The target is a thermonuclease family protein from Roseobacteraceae, possibly a single domain of it.

Target sequence: MVDGDTLWLGRIKVRLNGIDAPERGQPRFAAATRALRDVTRGQVVTRRLNGEKSYDRYIGSCFVGSVDVAAFVIASGNALDCARYSGGRYRSLETQEARRYITQAPYC

Starting nanobody, numbered sequentially along the chain: EVQLQASGGGLVQAGGSLRLSCAASRSGYVPFTSGWYRQAPGKQRELVASIELEGGTNYPDSVKGRFAISRDNAENTVYLQMNSLKPEDTAVYYCNTQDFRGREFWGQGTQVTVSS

The two are predicted to dock like this:
Amino acid sequence: MVDGDTLWLGRIKVRLNGIDAPERGQPRFAAATRALRDVTRGQVVTRRLNGEKSYDRYIGSCFVGSVDVAAFVIASGNALDCARYSGGRYRSLETQEARRYITQAPYC
Amino acid sequence: EVQLQASGGGLVQAGGSLRLSCAASRSGYVPFTSGWYRQAPGKQRELVASIELEGGTNYPDSVKGRFAISRDNAENTVYLQMNSLKPEDTAVYYCNTQDFRGREFWGQGTQVTVSS
Repeated sequence: MVDGDTLWLGRIKVRLNGIDAPERGQPRFAAATRALRDVTRGQVVTRRLNGEKSYDRYIGSCFVGSVDVAAFVIASGNALDCARYSGGRYRSLETQEARRYITQAPYC
Repeated sequence: EVQLQASGGGLVQAGGSLRLSCAASRSGYVPFTSGWYRQAPGKQRELVASIELEGGTNYPDSVKGRFAISRDNAENTVYLQMNSLKPEDTAVYYCNTQDFRGREFWGQGTQVTVSS
């Protein structure tokens, strides 16, 4: 596990599209990282990459069964929707706590 | 453990409306599916509405178009809006949630009585 919006799948890193998780050093960074670990721990994770790459990361979505792991992290109070890249897909899942304590990145 | 508190039941005349609420007590709990069930005396418990994490809903034909389930993650609460109520909707209504591991949690029932 890298952080709340990036994970290792075998030899590749996948950056979850459309989610804005706390960066290292920001409030709730560890909680967001744990949330992503919890939903993926012991599970088969499937990926749907969108063909984009950023440095050493592929961009896309990941699923445990039918559950979008980004949706899970946001619903757990540990990340915000990044509407520029999601089109607002996850906004209704945001919690009051996340909105209060997480500062959204400027590129969202 | 998650505790679910159901409320909003009561006595209402046929054609009326009620809104049920199901508040979860535990922060950080992420329900994969939430739902409302009802049970009338002498009948089996039946699903009346469900909502999935990303908003997909499901209703049996007996309530479709009259009942609407919704969720407010900011308030950690699931709602059931019941419109055009009929005497046959009289029952104890229960909410539940299910996590992604399949564990279920149930609220206490709330009585809904629809008089003619």

All structures and binding outcomes here are predicted by computation, and none has been measured.

## Mutant 1: positions 28 and 54

G28N+E54L ranks lower than the starting design. In CDR2, E54 lies against the target's A71 and forms a salt bridge with its R89, despite the like charge of target D68 nearby. Leucine cannot make that bridge, and the mutant has no reliable docked position. Losing the charge pair is a plausible cause, but G28N also removes backbone freedom from CDR1, at a site with no consistent target contact.

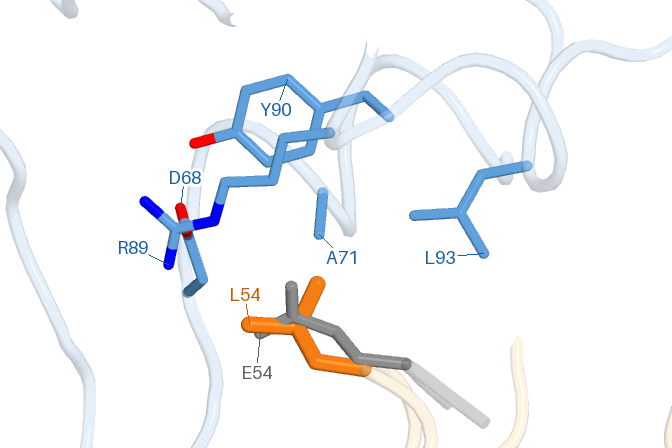
E54L beside target D68, A71 and R89, with the old side chain in gray, the new one in orange and target residues in blue. The close-ups each come from a single predicted structure, whose polar contacts are dashed; the text follows the consensus of the predictions, so the two can differ.

## Mutant 2: positions 32 and 53

Predicted affinity falls with F32L+L53R. In the starting design, F32 in CDR1 rests against the target's V67, and L53 in CDR2 against its helical A71. Both are nonpolar contacts, so the mutant shrinks one hydrophobic side chain and replaces the other with a charge. Either could hurt, and the modelled complex is too uncertain to show new contacts.

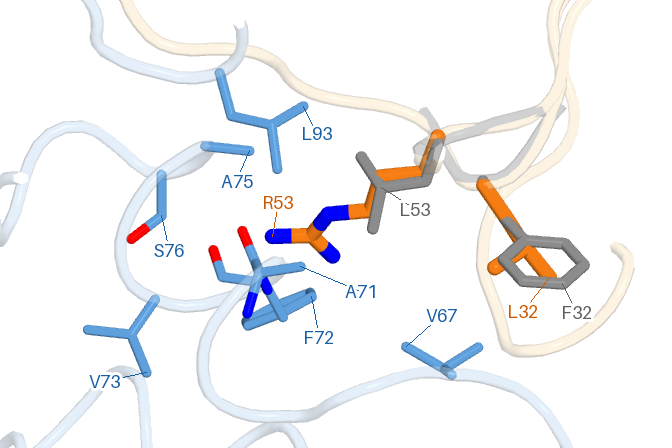
F32L+L53R laid onto the earlier design's pose, near target V67, A71 and F72.

## Mutant 3: positions 30 and 53

V30P+L53Y is expected to be a weaker binder. V30 in CDR1 covers the target's F72, A75 and S76, which lie together on one helix. Proline constrains the loop backbone, while tyrosine brings a large ring to the neighboring contact with target A71. No dependable binding mode emerges, perhaps because both contacts with that helix are disturbed.

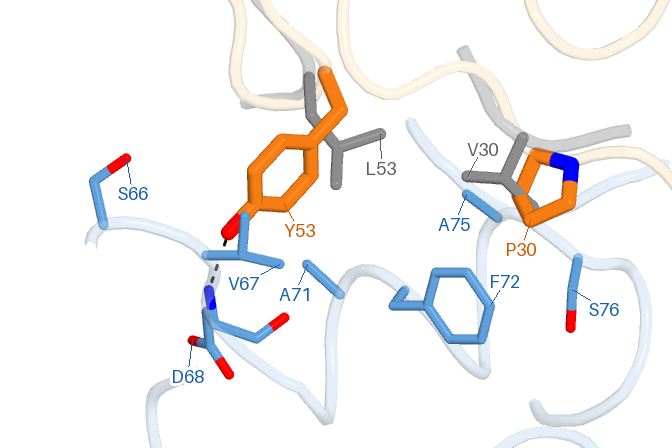
V30P+L53Y with target A71, F72, A75 and S76.

## Mutant 4: positions 28 and 53

G28A+L53F also ranks below the starting design. Alanine adds only a methyl group at a position that makes no regular contact, and phenylalanine keeps the side chain facing target A71 hydrophobic. Even so, the nanobody cannot be placed with confidence. Shape may matter at 53, or CDR1 may need its glycine.

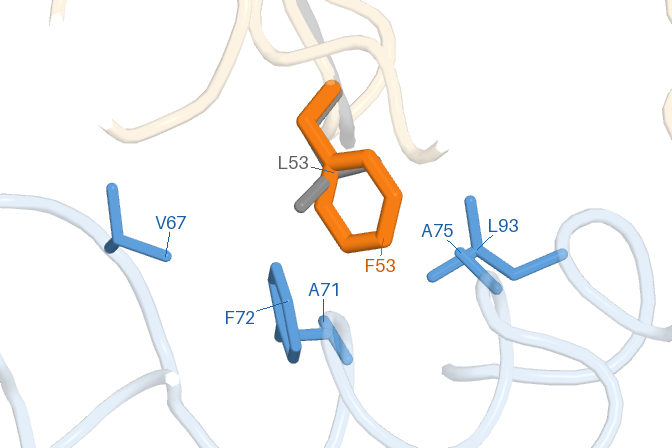
L53F laid onto the earlier design's pose, near target V67, A71 and F72.

## Mutant 5: positions 32 and 53

With F32D+L53Y, predicted affinity drops. Aspartate puts a negative charge where F32 met the target's V67, and burying a carboxylate against a valine is usually costly. Tyrosine again replaces the leucine over target A71. The docking is unresolved, and neither change can be blamed separately.

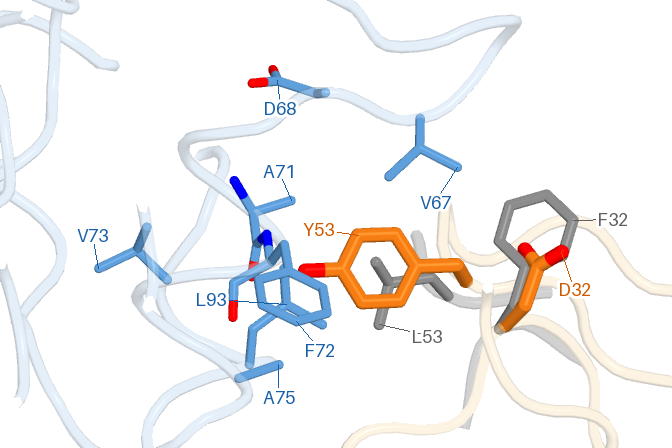
F32D+L53Y laid onto the earlier design's pose, with target V67, D68, A71 and F72.

## Mutant 6: position 53

L53S on its own is expected to bind more weakly. Serine is short and polar, so it offers little of the hydrophobic surface that leucine presents to the target's A71, and the prediction no longer settles on an orientation. This single change shows that position 53 matters, even though its contact looks modest.

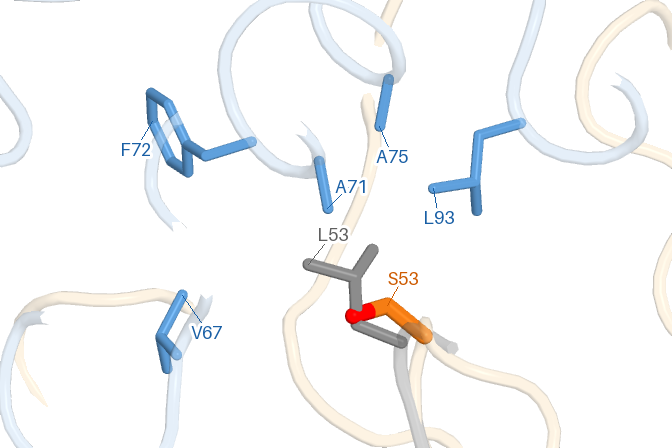
L53S laid onto the earlier design's pose, near target V67, A71 and A75.

## Mutant 7: positions 53 and 54

L53R+E54R ranks lower. Arginine at 54 might in principle pair with the target's D68, but it replaces the salt bridge to target R89 with a potential repulsion. Arginine at 53 also puts a charge over target A71. No credible complex is predicted, so there is no sign of a compensating charge pair.

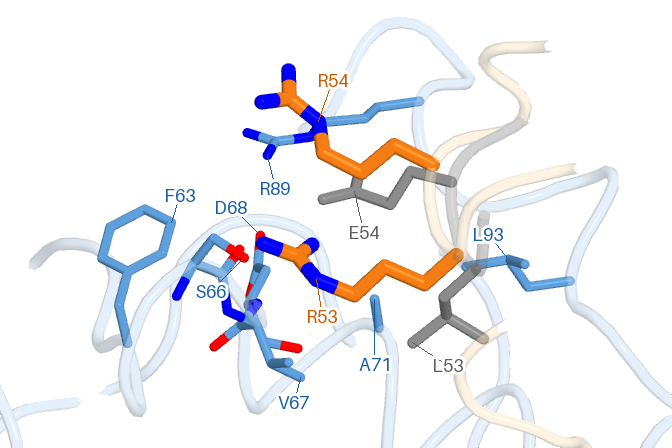
L53R+E54R laid onto the earlier design's pose, with target D68, A71 and R89.

## Mutant 8: positions 30 and 53

For V30S+L53K, predicted affinity falls. Two aliphatic side chains become hydrophilic: V30, which meets the target's F72, A75 and S76, and L53, which meets its A71. The mutant's placement is uncertain, as might be expected when a largely nonpolar helix face loses two matching partners.

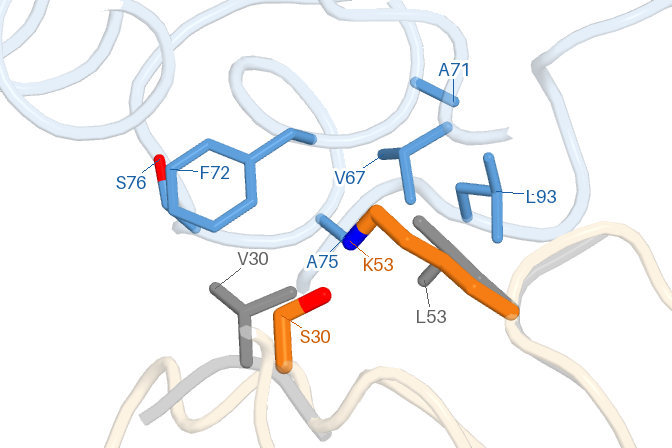
V30S+L53K laid onto the earlier design's pose, along target A71, F72, A75 and S76.

## Mutant 9: positions 28 and 53

G28L+L53V is predicted to be a weaker binder, so the starting design remains the current lead. Valine is hydrophobic but shorter than leucine, and may reach the target's A71 less well. Leucine at 28 adds bulk where glycine had no lasting contact. Without a trustworthy pose, the two effects cannot be separated.

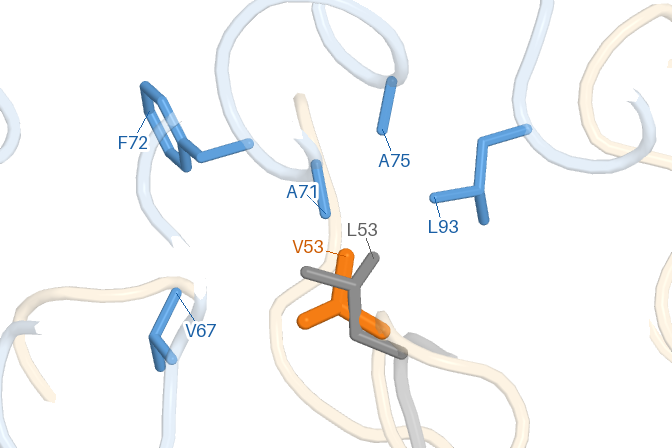
L53V near target V67, A71 and F72.

## Mutant 10: positions 56 and 100

G56D+F100H ranks higher and becomes the current lead. In CDR3, F100 made nonpolar contact with the target's V39 and F72. H100 keeps V39, adds contact with target D38 and hydrogen-bonds to that residue's backbone, while its own backbone bonds to target Q43. Elsewhere, the nanobody's F32 gains target V64 and its L53 gains target V67.

Histidine is a flat ring that can also hydrogen-bond, which seems suited to this partly polar patch. Position 56 in CDR2 has no persistent contact before or after, but an indirect contribution from G56D cannot be excluded.

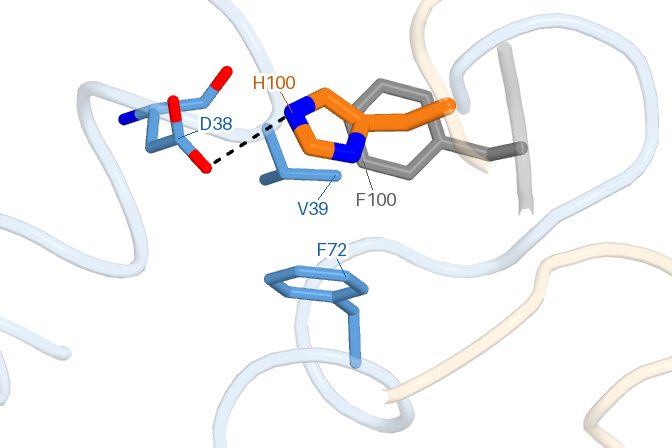
F100H with target D38, V39 and F72.

## Mutant 11: positions 32 and 101

F32W+R101Q ranks below the current lead. By now F32 touches the target's V39, V64, V67 and F72, and tryptophan reaches the same residues. The visible loss is in CDR3, where R101 hydrogen-bonds to the backbone of target D38 and R41, and Q101 holds no stable contact. Those bonds may outweigh the repulsion between R101 and the target's R41, although the larger ring at 32 could also carry a cost.

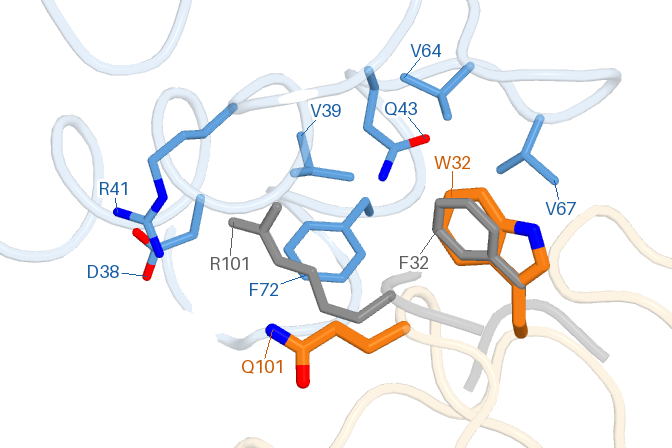
F32W+R101Q with target D38, V39, R41, V64, V67 and F72.

## Mutant 12: positions 32 and 33

Predicted affinity falls sharply with F32I+T33V. Isoleucine replaces the ring that spans the target's V39, V64, V67 and F72, and valine removes the hydroxyl from T33, a CDR1 residue with no sustained target contact. The model loses any well-defined binding orientation. An altered loop conformation is possible, but the contacts do not say which change is responsible.

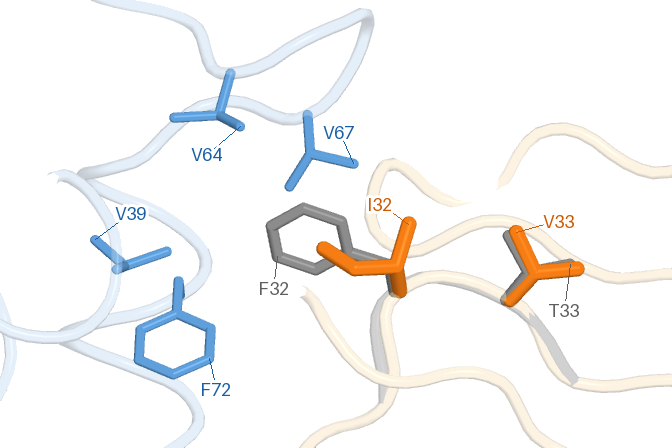
F32I+T33V laid onto the earlier design's pose, near target V39, V64, V67 and F72.

## Mutant 13: positions 34 and 98

S34A+Q98R is expected to be a stronger binder and takes over as the current lead. Neither position 34 in CDR1 nor 98 in CDR3 engages the target consistently, before or after, and the nanobody's L53 actually loses its contact with target V67. The contacts do not explain the gain, which might come from how the binding loops are supported.

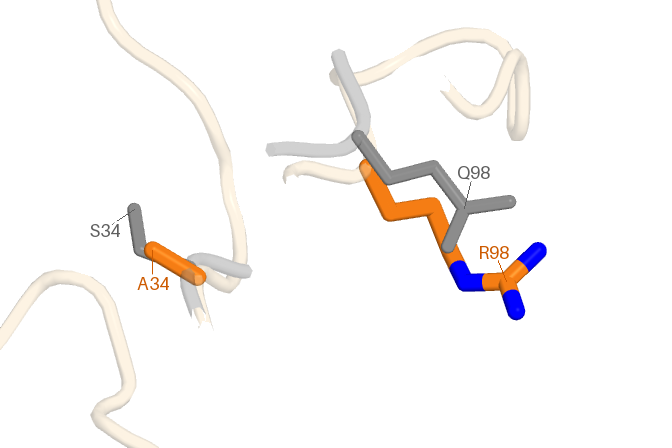
S34A+Q98R, with no target residue close enough to be drawn.

## Mutant 14: position 32

With F32I alone, predicted affinity rises, and this mutant is carried forward. Isoleucine keeps the target's V67 and F72 but gives up V39 and V64, and the nanobody's L53 loses target F72. In the framework, however, N73 gains contact with target L93 and E75 forms a hydrogen bond with target Q96. The smaller side chain may let the nanobody sit a little differently.

The same change was part of mutant 12, which ranked far lower. That casts suspicion on T33V, but mutant 12 also lacked S34A+Q98R, so the background could account for the difference.

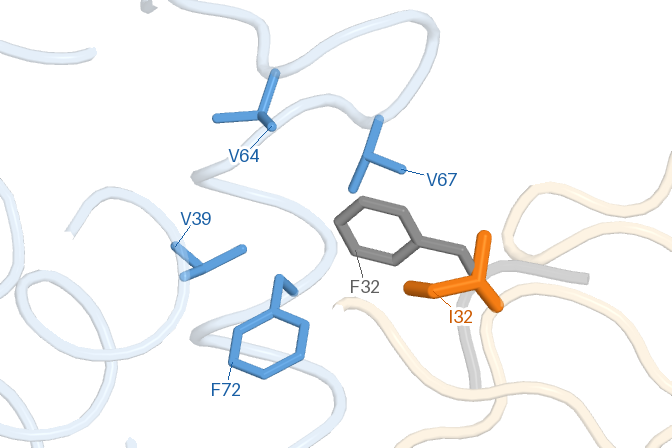
F32I with target V39, V64, V67 and F72.

## Mutant 15: position 53

L53F ranks lower than the current lead. Phenylalanine keeps the target's A71 and adds V67, but the neighboring nanobody residue E54 loses both its contact with A71 and its salt bridge with target R89. E54 also leaves the vicinity of target D68, yet that relief is apparently not enough. The ring seems to gain its extra contact by displacing its neighbor.

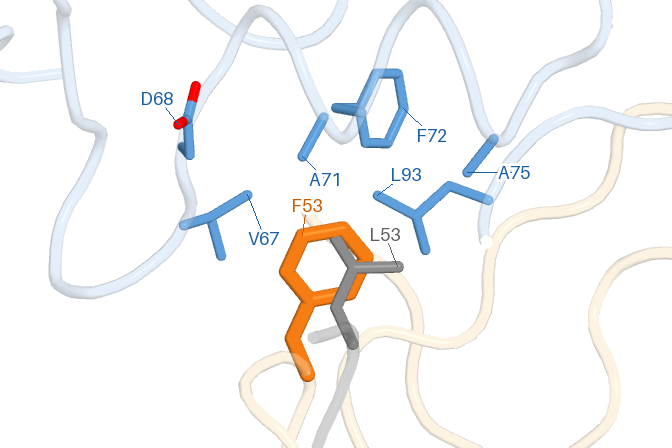
L53F near target V67, D68, A71 and F72.

## Mutant 16: position 28

G28T lowers predicted affinity. In the current lead, G28 only grazes the target's S76, and threonine makes no lasting contact at all. So small a loss hardly explains the result. CDR1 may favor a backbone conformation that is easiest for glycine, which would also fit the lower ranks of the paired mutants carrying asparagine, alanine or leucine here.

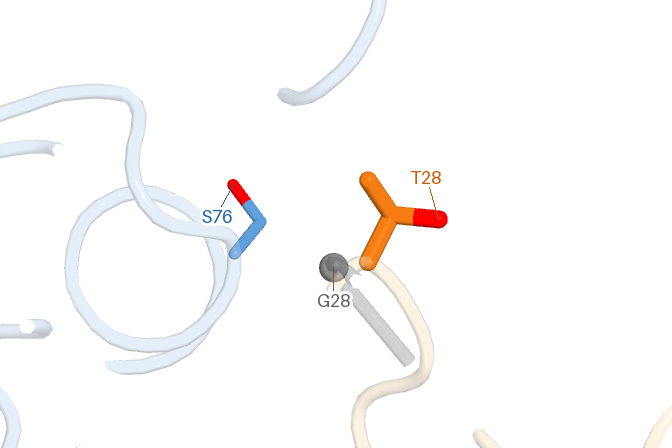
G28T beside target S76.

## Mutant 17: positions 53 and 101

L53F+R101E is expected to be a much weaker binder. Besides its hydrogen bonds to the backbone of target D38 and R41, R101 now forms a salt bridge with D38. Glutamate cannot donate those bonds and would repel D38, whatever it might gain from R41. Phenylalanine again replaces the leucine against target A71, and no convincing pose remains. Since L53F alone cost less and still docked on this same background, the further drop points to R101E.

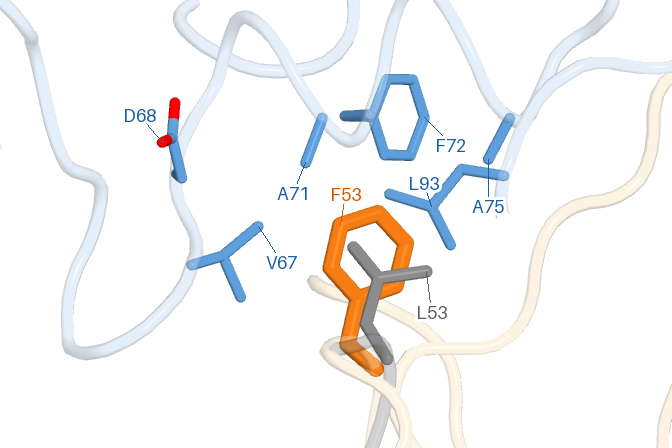
L53F with target V67, D68, A71 and F72.

## What the predictions favor

The best design is mutant 14, which carries F32I+S34A+G56D+Q98R+F100H. It ranks far higher than the starting design, and its interface is predicted with moderate confidence.

Final sequence: EVQLQASGGGLVQAGGSLRLSCAASRSGYVPITAGWYRQAPGKQRELVASIELEGDTNYPDSVKGRFAISRDNAENTVYLQMNSLKPEDTAVYYCNTRDHRGREFWGQGTQVTVSS

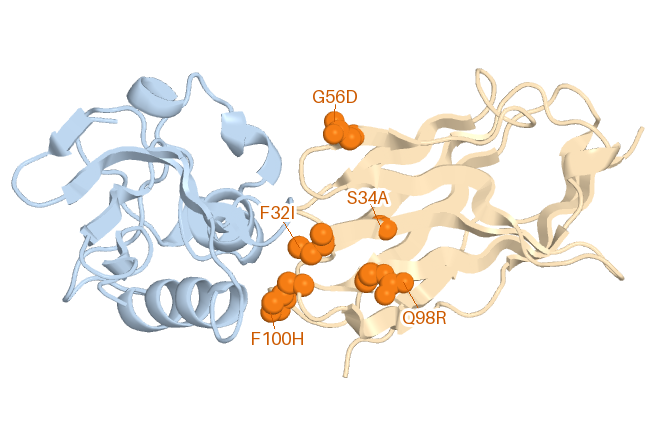
The whole final complex, with the target in pale blue, the nanobody in pale orange and the side chains that differ from the start as orange spheres.

The predictions favor medium-sized aliphatic side chains against the target's hydrophobic patch. On the nanobody, V30 covers target F72, A75 and S76, I32 meets V67 and F72, and L53 sits over A71. Leucine looks particularly well matched at 53: every mutant replacing it ranks lower, although only serine and phenylalanine are tested alone.

Around that patch, the models favor polar partners. The nanobody's E54 pairs with target R89. H100 hydrogen-bonds to target D38 while touching V39 and F72, and R101 pairs with D38 and bonds to the backbone of D38 and R41. In the framework, N73 and E75 extend the interface to target L93 and Q96. A34, D56 and R98 come from higher-ranking pairs of changes, but their individual value is unknown.

The predictions argue against replacing G28, making 53 small and polar or aromatic, and reversing the charge at 101. More tentatively, they disfavor losing the acid at 54 or making 30 or 32 polar. Like charges near target D68 and R41 seem tolerable when the same side chain makes a salt bridge elsewhere, and touching more target residues does not by itself raise predicted affinity.